# Mutational analysis of a nanobody designed against a cyanobacterial DUF5666 protein

The nanobody covers a surface formed mainly by one long loop of its target, a DUF5666 domain-containing protein from Cyanophyceae. This loop begins with a pair of acidic residues and continues through a largely hydrophobic stretch that includes two methionines.

Target sequence: MIEVTGTIDKQDVGVGTWVIKATDGTVYELRQLPNDLKQKGLKAVVTGTVLEDAMSIAMVGPILSVTKAATL

Starting nanobody sequence: QVQLQESGGGLVQAGGSLRLSCAASGSIFRINQMGWYRQAPGKEREFVATIASSGGTIYADSVKGRFTISRDNAKNTVYLQMNSLKPEDTAVYYCAVRARLAGGPSPYQAYWGQGTQVTVSS

This is the structural model for those sequences.
């Protein structure tokens, strides 16, 4: 389980994919992001598990399954 | 570093076939997922097909039944067999992979090729 701090964004591949642009430069694709954090530009902290075997059409980077999230 | 080299593009008449290849090289620990994307002039890049290391596949609706993705894990190479080509398939085709580099505990990252042109004439 990891904690990621960064900026929420939406990538326009397919029907759109929510991501967090972490402060270290890594871009995570987000699964299970709460609806109230689905805002482009929102600064947030998300906690979750990296899904190593999941498939994604977005091909953004690592996939994070969110279990906890808060705005900053 | 991961380097992707696409090949197999070209000019083909409608109804024809092409086979694209993309070889991944570099300090790679594991390639989780390999895929194909395309971008026509004036349009956004769109998903075509992807294949997981387990062999599971996903296709865009516009190519189902006509395109087949496959991979050779020993060569770190992904293929796209394109049959029954239409002028609407004309685009630059990009290979992309999600891979973990050798030499450290890093998450899987996405890497993209430079693209290969496919032109389907009517």
């Amino acid at each position: 389980m990891i904690e990621v701090t960064g900026t929420i964004d939406k990538q326009d591949v397919g029907v759109g994919t929510w991501v967090i642009k972490a402060t270290d430069g890594t871009v995570y694709e987000l699964r299970q992001l709460p609806n109230d954090l689905k805002q482009k530009g929102l600064k947030a902290v998300v906690t979750g598990t990296v899904l190593e075997d999941a498939m994604s059409i977005a091909m953004v980077g690592p996939i994070l399954s969110v279990t906890k999230a808060a705005t900053l | 570093q991961v380097q992707l080299q696409e090949s197999g593009g070209g000019l083909v008449q409608a109804g024809g076939s092409l086979r694209l290849s993309c070889a991944a090289s570099g300090s790679i620990f594991r390639i989780n997922q390999m895929g194909w994307y395309r971008q026509a002039p004036g349009k956004e890049r769109e998903f075509v097909a992807t294949i997981a290391s387990s062999g599971g596949t996903i296709y865009a609706d516009s190519v189902k039944g006509r395109f087949t993705i496959s991979r050779d894990n020993a060569k770190n190479t992904v293929y796209l067999q394109m049959n029954s080509l239409k002028p609407e398939d004309t685009a630059v085709y990009y290979c992309a992979v999600r891979a973990r580099l050798a030499g450290g505990p890093s998450p899987y990252q996405a890497y993209w090729g430079q693209g290969t042109q496919v032109t389907v004439s009517s």

All structures and binding outcomes described here are computed predictions rather than measurements. Residues are numbered sequentially along each chain, without an antibody numbering scheme. Mutations are always in the binder, and each design is compared with the parent sequence, the best one found up to that point.

## 1. R100P

Binder Arg100, in CDR3, only grazes target Glu52. Should R100P be made, recognition of the target is predicted to deteriorate. No reliable bound arrangement emerges, so the new contacts cannot be read. Proline may restrict the CDR3 backbone, and it also removes a positive charge near the acidic pair.

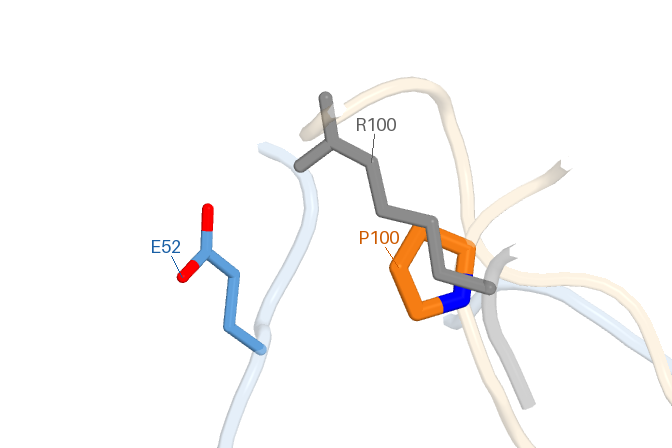
R100P beside target Glu52, with the old side chain in gray, the new one in orange and target residues in blue. Here and below, any dashes link polar atoms that lie close in one sampled model; some don't hold up in repeat predictions, and the text doesn't count them.

## 2. A52M and Y108N

Binder Ala52 (CDR2) rests against target Met55, and binder Tyr108 (CDR3) against target Glu52. The predicted consequence of A52M and Y108N for complex formation is a gain, and this design becomes the parent sequence.

The new methionine reaches target Asp53 as well as Met55, while the asparagine makes only glancing contacts. Binder Gln33 also gains packing against target Ser56, and binder Thr50 against target Met55. A long, flexible side chain plausibly fills space that alanine leaves open, although the two mutations cannot be credited separately.

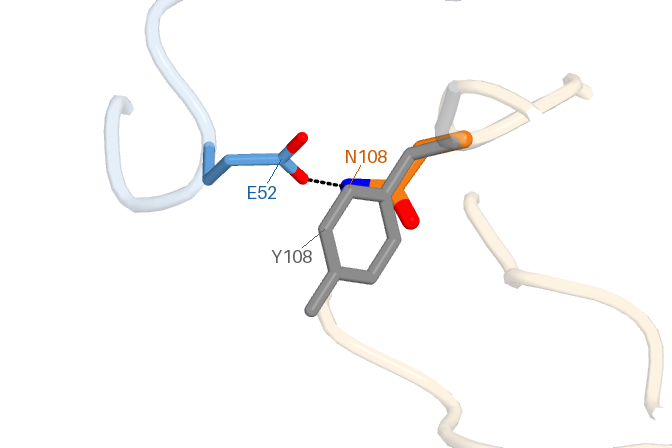
Y108N beside target Glu52.

## 3. R98N, Q109N and A110S

In CDR3, Arg98 hydrogen-bonds to the backbone of target Ala54 and lies against target Met59 and Ile63. Binder Gln109 skims target Thr26, Gly61 and Pro62, and binder Ala110 contacts target Met59 and Val60. The variant's predicted affinity stays about level with that of the parent sequence, which is retained.

Neither asparagine makes much contact, but the serine keeps alanine's packing and adds hydrogen bonds to the backbone of target Met59 and Gly61. Binder Asn32 picks up the bond to target Ala54. These gains may offset the loss of the arginine.

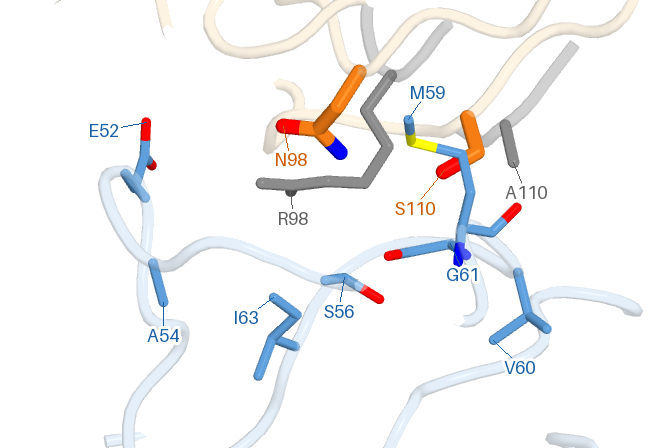
R98N and A110S with target Glu52, Ala54, Ser56, Met59, Val60, Gly61 and Ile63.

## 4. A110L

The methyl group of binder Ala110 sits against target Met59 and Val60. Swapped into the parent sequence, A110L severely impairs predicted binding. Leucine touches the same two residues, but binder Gln33, Tyr37 and Ala96 lose packing against target Ser56, Ile57 and Met59, respectively. The extra bulk probably displaces the target loop.

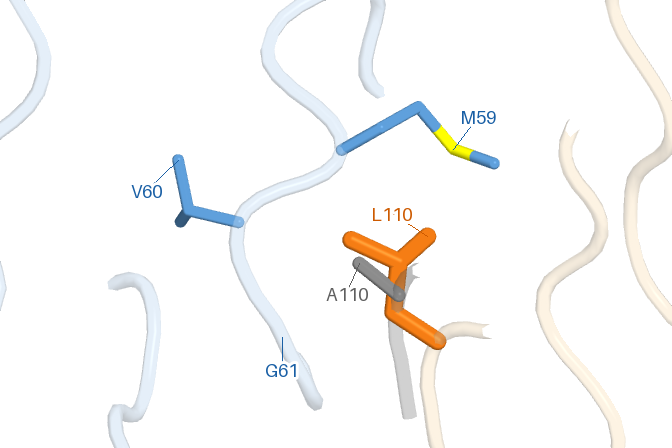
A110L with target Met59, Val60 and Gly61.

## 5. R100K

In the current parent sequence, Arg100 forms a salt bridge with target Glu52. Should R100K be made, recognition is expected to continue essentially unaltered. Lysine preserves the salt bridge, suggesting that either long, basic side chain serves here. The parent sequence keeps arginine.

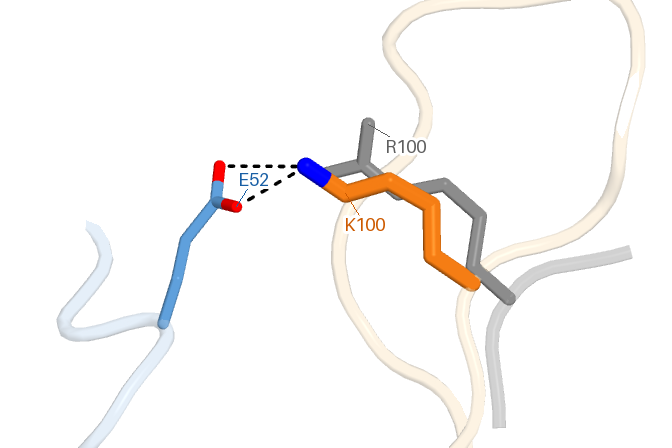
R100K beside target Glu52.

## 6. R98I

Binder Arg98 combines a hydrogen bond to the target Ala54 backbone with packing against target Met59 and Ile63. The computed effect of R98I on complex formation is a loss. Isoleucine contacts target Met59 and Gly61 but offers no side-chain hydrogen bond, and binder Ala110 loses its packing with target Met59. Unlike in design 3, no new polar contact appears, which may explain the difference.

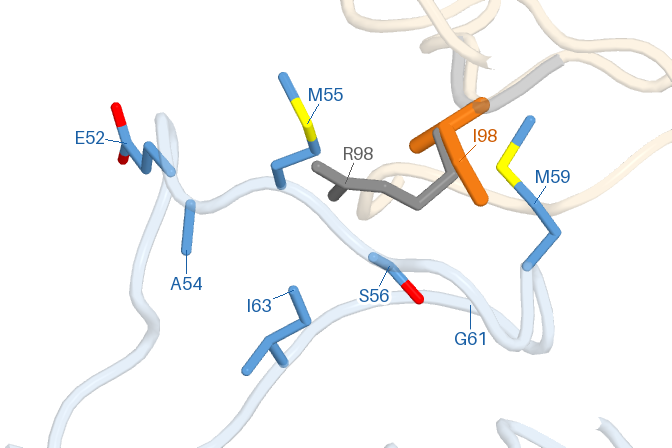
R98I with target Glu52, Ala54, Met55, Ser56, Met59, Gly61 and Ile63.

## 7. G35Y

Binder Gly35, in CDR1, lies at the edge of contact with target Met59. The G35Y variant's predicted affinity sinks far below that of the parent sequence.

Tyrosine hydrogen-bonds to the backbone of target Ser56 and presses against target Ser56, Ile57 and Met59. However, binder Gln33 and Tyr37 lose packing with these same residues. The ring apparently occupies space that the target loop needs, so its new contacts come at the expense of established ones.

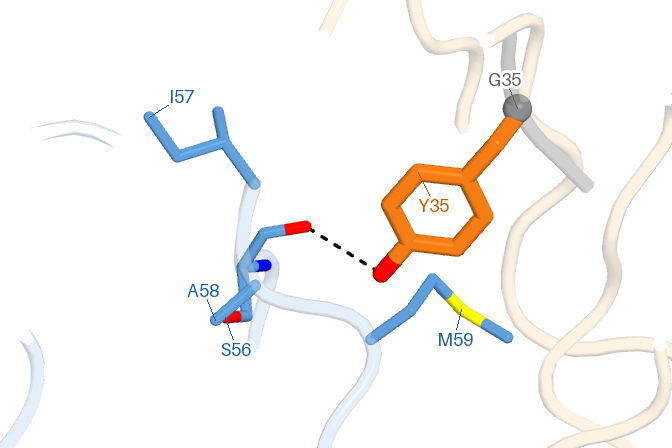
G35Y with target Ser56, Ile57, Ala58 and Met59.

## 8. Q33G and M52F

Binder Gln33 (CDR1) contacts target Met55, Ser56 and Met59 and hydrogen-bonds to the Ser56 backbone. Binder Met52 lies against target Asp53 and Met55. Introduced together, Q33G and M52F sharply weaken modelled binding.

Glycine keeps only a trace of contact with target Met59, while phenylalanine meets target Met55 and Ser56 but no longer Asp53. Removing the central glutamine is a plausible cause, though the rigid ring may contribute.

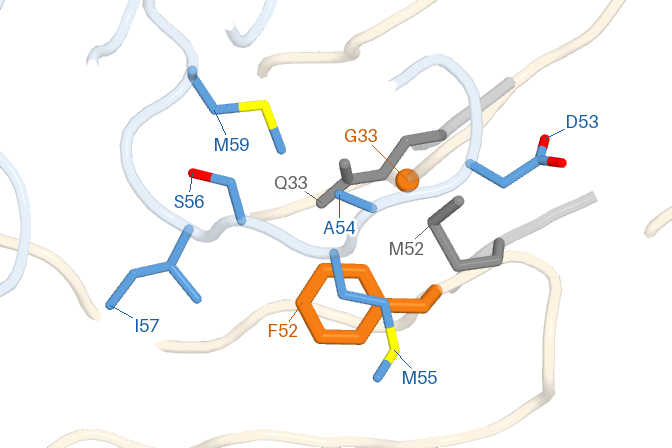
Q33G and M52F with target Asp53 through Ile57 and Met59.

## 9. R98F and N108L

Binder Arg98 bonds to the target Ala54 backbone and contacts target Met59 and Ile63, whereas binder Asn108 only brushes target Glu52, Gly61 and Pro62. Should R98F and N108L be made, predicted recognition deteriorates.

Phenylalanine settles against target Ser56, Gly61 and Ile63, and leucine against target Glu52, while binder Ala96 loses packing with target Met59. As in design 6, hydrophobic contact seems a poor substitute for the hydrogen bond, although the leucine may share responsibility.

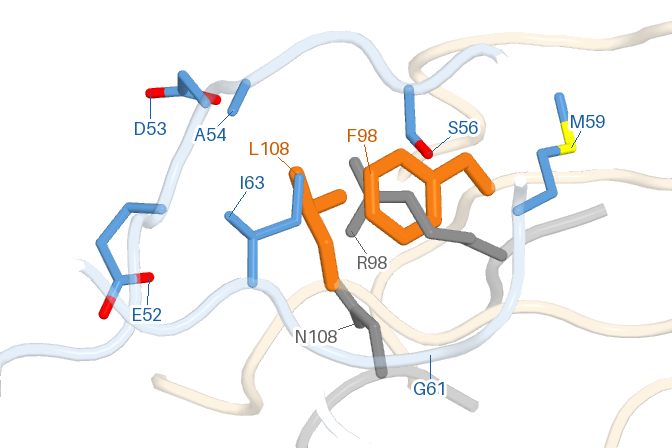
R98F and N108L with target Glu52, Asp53, Ala54, Ser56, Met59, Gly61 and Ile63.

## 10. G56D, T57F and I58T

These CDR2 positions border target Met55, with binder Ile58 packing against it and binder Gly56 and Thr57 scarcely reaching it. For complex formation, the three mutations bring a predicted gain, and all are carried into the new parent sequence.

The new side chains make much the same contacts as the old. Elsewhere, binder Arg98 gains packing with target Ser56, and binder Tyr37 loses it with target Ile57. The contacts do not explain the improvement.

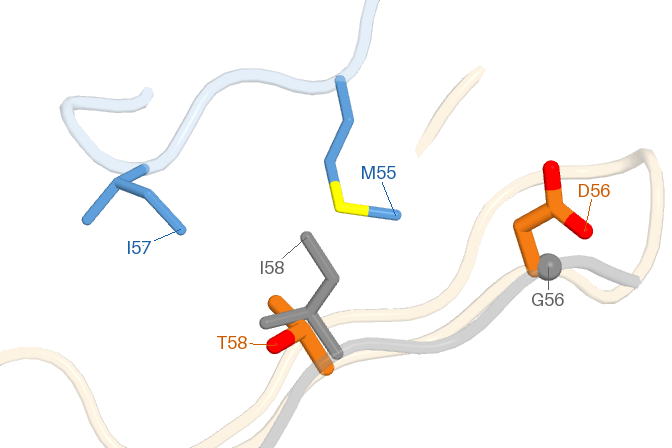
G56D and I58T with target Met55 and Ile57.

## 11. G35Q and R98Q

Binder Gly35 lies just within reach of target Met59. Binder Arg98 now bonds to the backbone of target Ala54 and Gly61 and contacts target Ser56, Met59 and Ile63. The double variant's computed affinity falls well below that of the parent sequence, and no dependable binding mode is found. Crowding at binder position 35 would agree with design 7, but the loss of arginine may also matter.

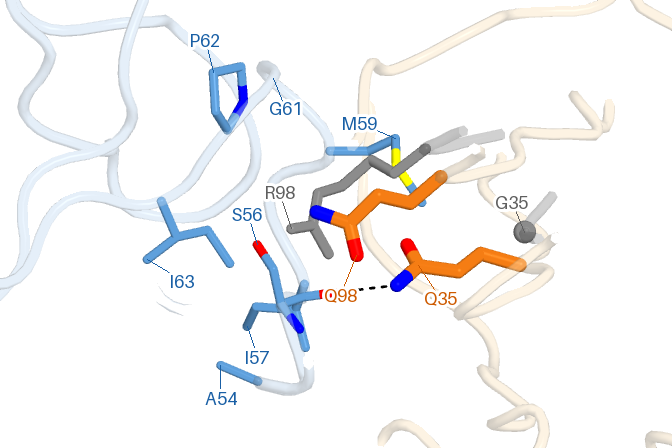
G35Q and R98Q with target Ala54, Ser56, Ile57, Met59, Gly61, Pro62 and Ile63.

## 12. T50Y, T58W and V97I

Binder Thr50 and Thr58, both in CDR2, rest against target Met55, and binder Val97 (CDR3) grazes target Met59. Swapped into the parent sequence, the three mutations impair predicted binding.

Tyrosine keeps the contact with target Met55, tryptophan finds no stable partner, and isoleucine remains peripheral. Binder Tyr37 regains packing with target Ile57, but binder Arg98 loses it with target Ser56. The aromatic rings may be too large for the space around the methionine.

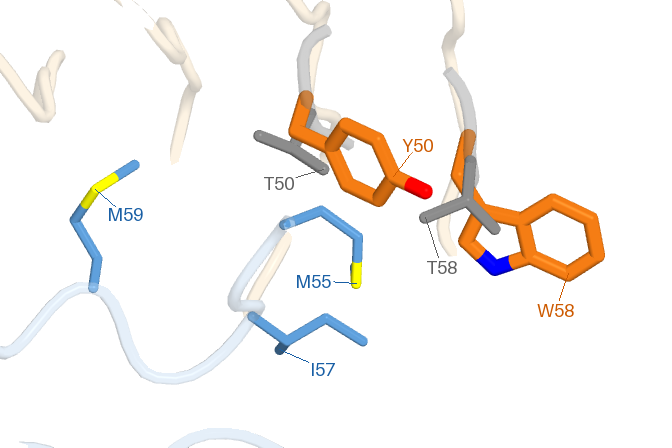
T50Y and T58W with target Met55, Ile57 and Met59.

## 13. R30L

Binder Arg30, in CDR1, forms a salt bridge with target Asp53. Should R30L be made, predicted recognition continues about as before, and the parent sequence is retained. Leucine makes no persistent contact with the target. The salt bridge therefore seems to contribute little, as is common for ion pairs exposed to water.

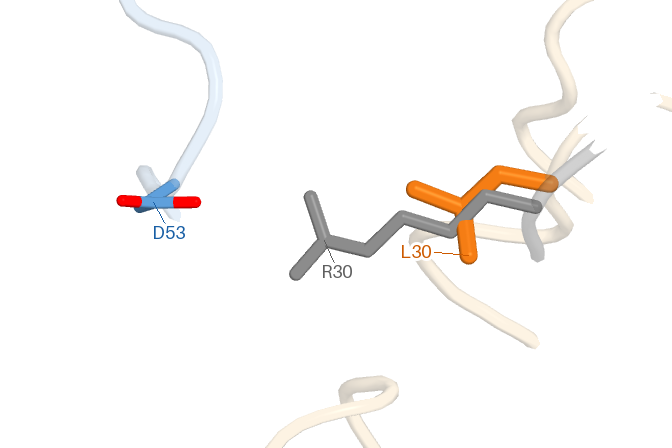
R30L beside target Asp53.

## 14. M52L, F57T and N108Y

Binder Met52 packs against target Met55, which binder Phe57 only skims, and binder Asn108 now hydrogen-bonds to target Glu52. The modelled consequence of these mutations for complex formation is a loss.

Leucine and threonine reproduce the old contacts, whereas tyrosine replaces the hydrogen bond with packing. Binder Arg98 also loses packing with target Ser56. The missing bond may matter, but no mutation is isolated.

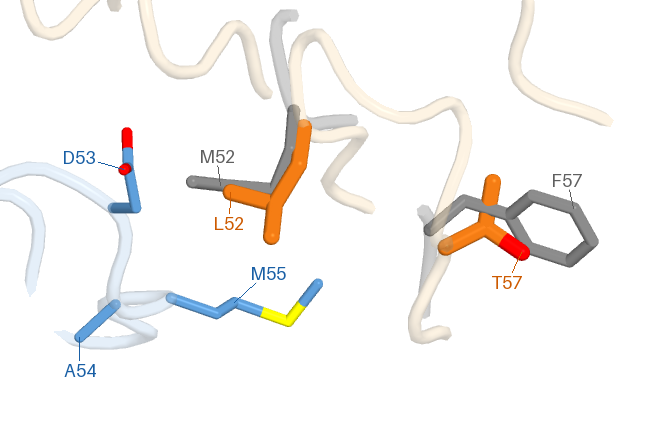
M52L and F57T with target Asp53, Ala54 and Met55.

## 15. Q33E, D56S and T58A

Binder Gln33 bonds to the target Ser56 backbone and nestles between target Met55 and Met59. Binder Thr58 contacts target Met55, and binder Asp56 is marginal to it. The variant's expected affinity sinks below that of the parent sequence.

Glutamate keeps the glutamine's contacts and serine stays marginal, but alanine hardly reaches target Met55. Binder Arg98 trades its hydrogen bond to target Gly61 for packing. Either partly burying a charge or thinning the packing could be responsible.

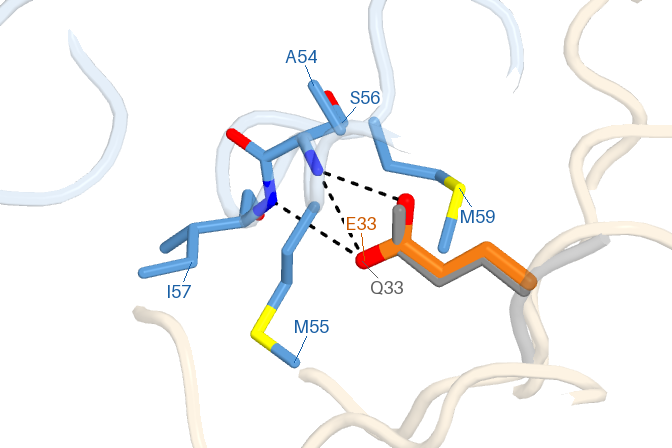
Q33E with target Ala54 through Ile57 and Met59.

## 16. T50L

Binder Thr50 sits against target Met55. Placed in the parent sequence, T50L weakens predicted binding. Leucine reaches target Ile57 as well, but binder Gln33 loses packing with target Met55 and Ser56, and binder Arg98 with target Ser56. Consistent with design 12, a larger side chain here seems to push the loop away from its other partners.

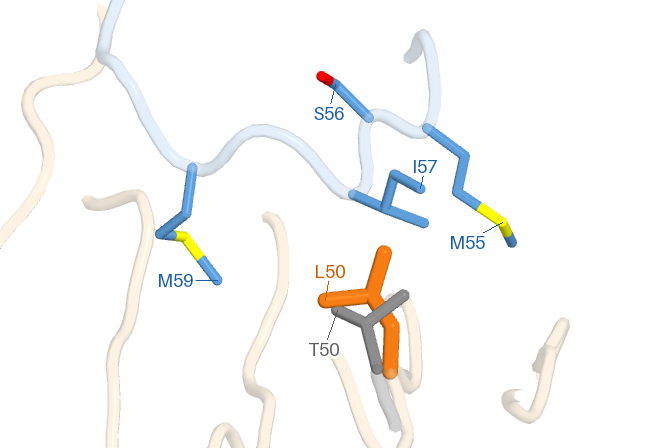
T50L with target Met55, Ser56, Ile57 and Met59.

## 17. Q109D

Binder Gln109, in CDR3, lightly touches target Gly61 and Pro62. Should Q109D be made, recognition is predicted to improve, and this design becomes the parent sequence.

Aspartate packs against target Pro62. Binder Asn32 gains packing with target Glu52 and a hydrogen bond to target Asp53. Binder Arg98 shifts a backbone hydrogen bond from target Gly61 to Glu52 and loses packing with target Ser56. The aspartate has no salt bridge to the target, so the benefit may come from a subtle reseating of CDR3.

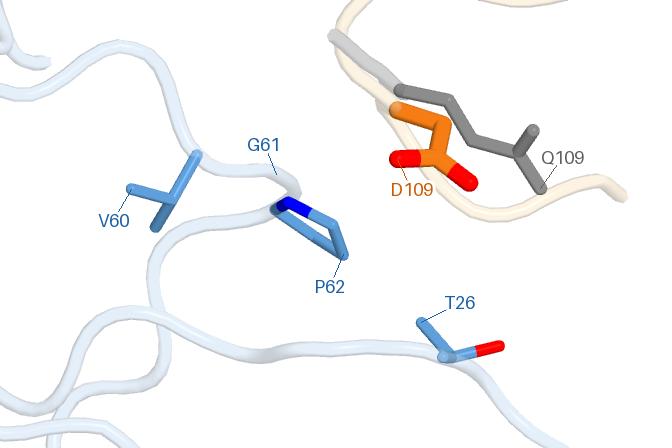
Q109D with target Thr26, Val60, Gly61 and Pro62.

## 18. M52L, F57T and N108Y with Asp109

These mutations recur in a parent sequence where binder Met52 spans target Asp53, Ala54 and Met55. Binder Phe57 grazes target Met55, and binder Asn108 packs against target Glu52. The predicted effect on complex formation is a loss.

Leucine reaches only target Met55, while threonine and tyrosine keep the existing contacts. Binder Asn32 loses its newly gained interactions, and binder Arg100 its salt bridge. Since Asn108 has no hydrogen bond to lose here, methionine's longer reach is a plausible factor.

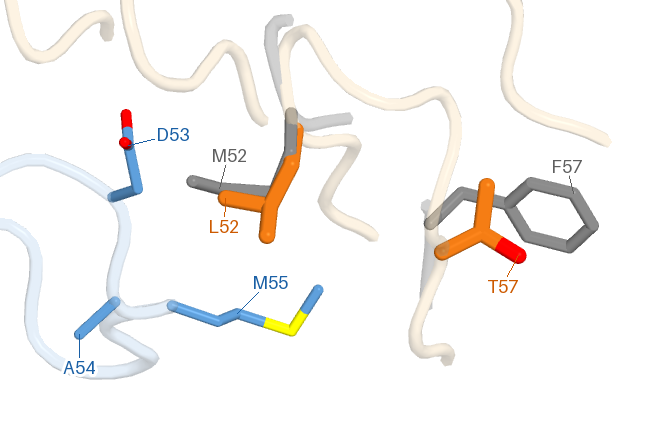
M52L and F57T with target Asp53, Ala54 and Met55.

## 19. M52K

Binder Met52 lies along target Asp53, Ala54 and Met55. The M52K variant's predicted affinity drops far below that of the parent sequence.

Lysine contacts target Met55 and hydrogen-bonds to the backbone of target Asp53, without forming a salt bridge. Binder Asn32 and Gln33 lose packing, and binder Arg98 switches its bond from target Glu52 back to Gly61. Despite the nearby acid, this site appears to suit an uncharged side chain.

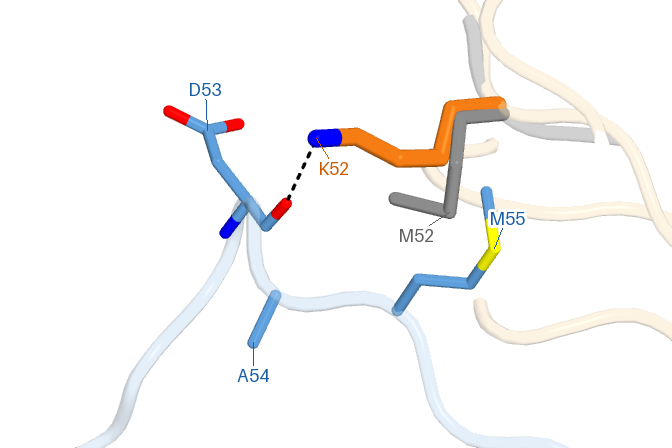
M52K with target Asp53, Ala54 and Met55.

## The best design and the target's preferences

Design 17 is the best overall, carrying A52M, G56D, T57F, I58T, Y108N and Q109D. Its predicted binding is far better than that of the starting nanobody, and its interface is modelled with confidence.

Final sequence: QVQLQESGGGLVQAGGSLRLSCAASGSIFRINQMGWYRQAPGKEREFVATIMSSGDFTYADSVKGRFTISRDNAKNTVYLQMNSLKPEDTAVYYCAVRARLAGGPSPNDAYWGQGTQVTVSS

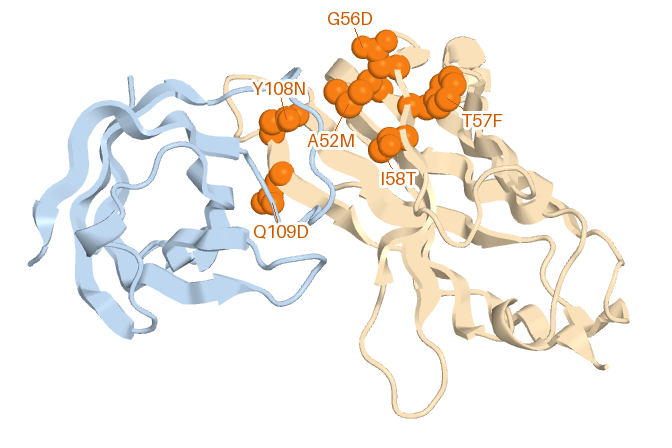
The final complex, with the target in pale blue, the binder in pale orange and side chains that differ from the start as orange spheres.

The predictions favor a binder that leaves room for the target's hydrophobic loop. Target Met59 is surrounded by binder Gln33, Tyr37, Ala96, Arg98, Ala110 and Trp112, while framework Tyr37 and Phe47 hold target Ile57. Target Met55 is best served by flexible, uncharged methionine at binder position 52, with compact threonines at 50 and 58.

Polar groups that bond to the target backbone are also favored, notably binder Gln33 and Arg98, whose replacement is tolerated only where other hydrogen bonds appear. Near target Glu52 and Pro62, the preferred binder has a basic residue at 100 and short, polar Asn108 and Asp109. The salt bridge from binder Arg30 appears dispensable.

The predictions disfavor proline at binder position 100, lysine at 52 and purely hydrophobic side chains at 98. Above all, they favor keeping glycine at 35, threonine at 50 and a small residue at 110, where added bulk disrupts neighboring contacts.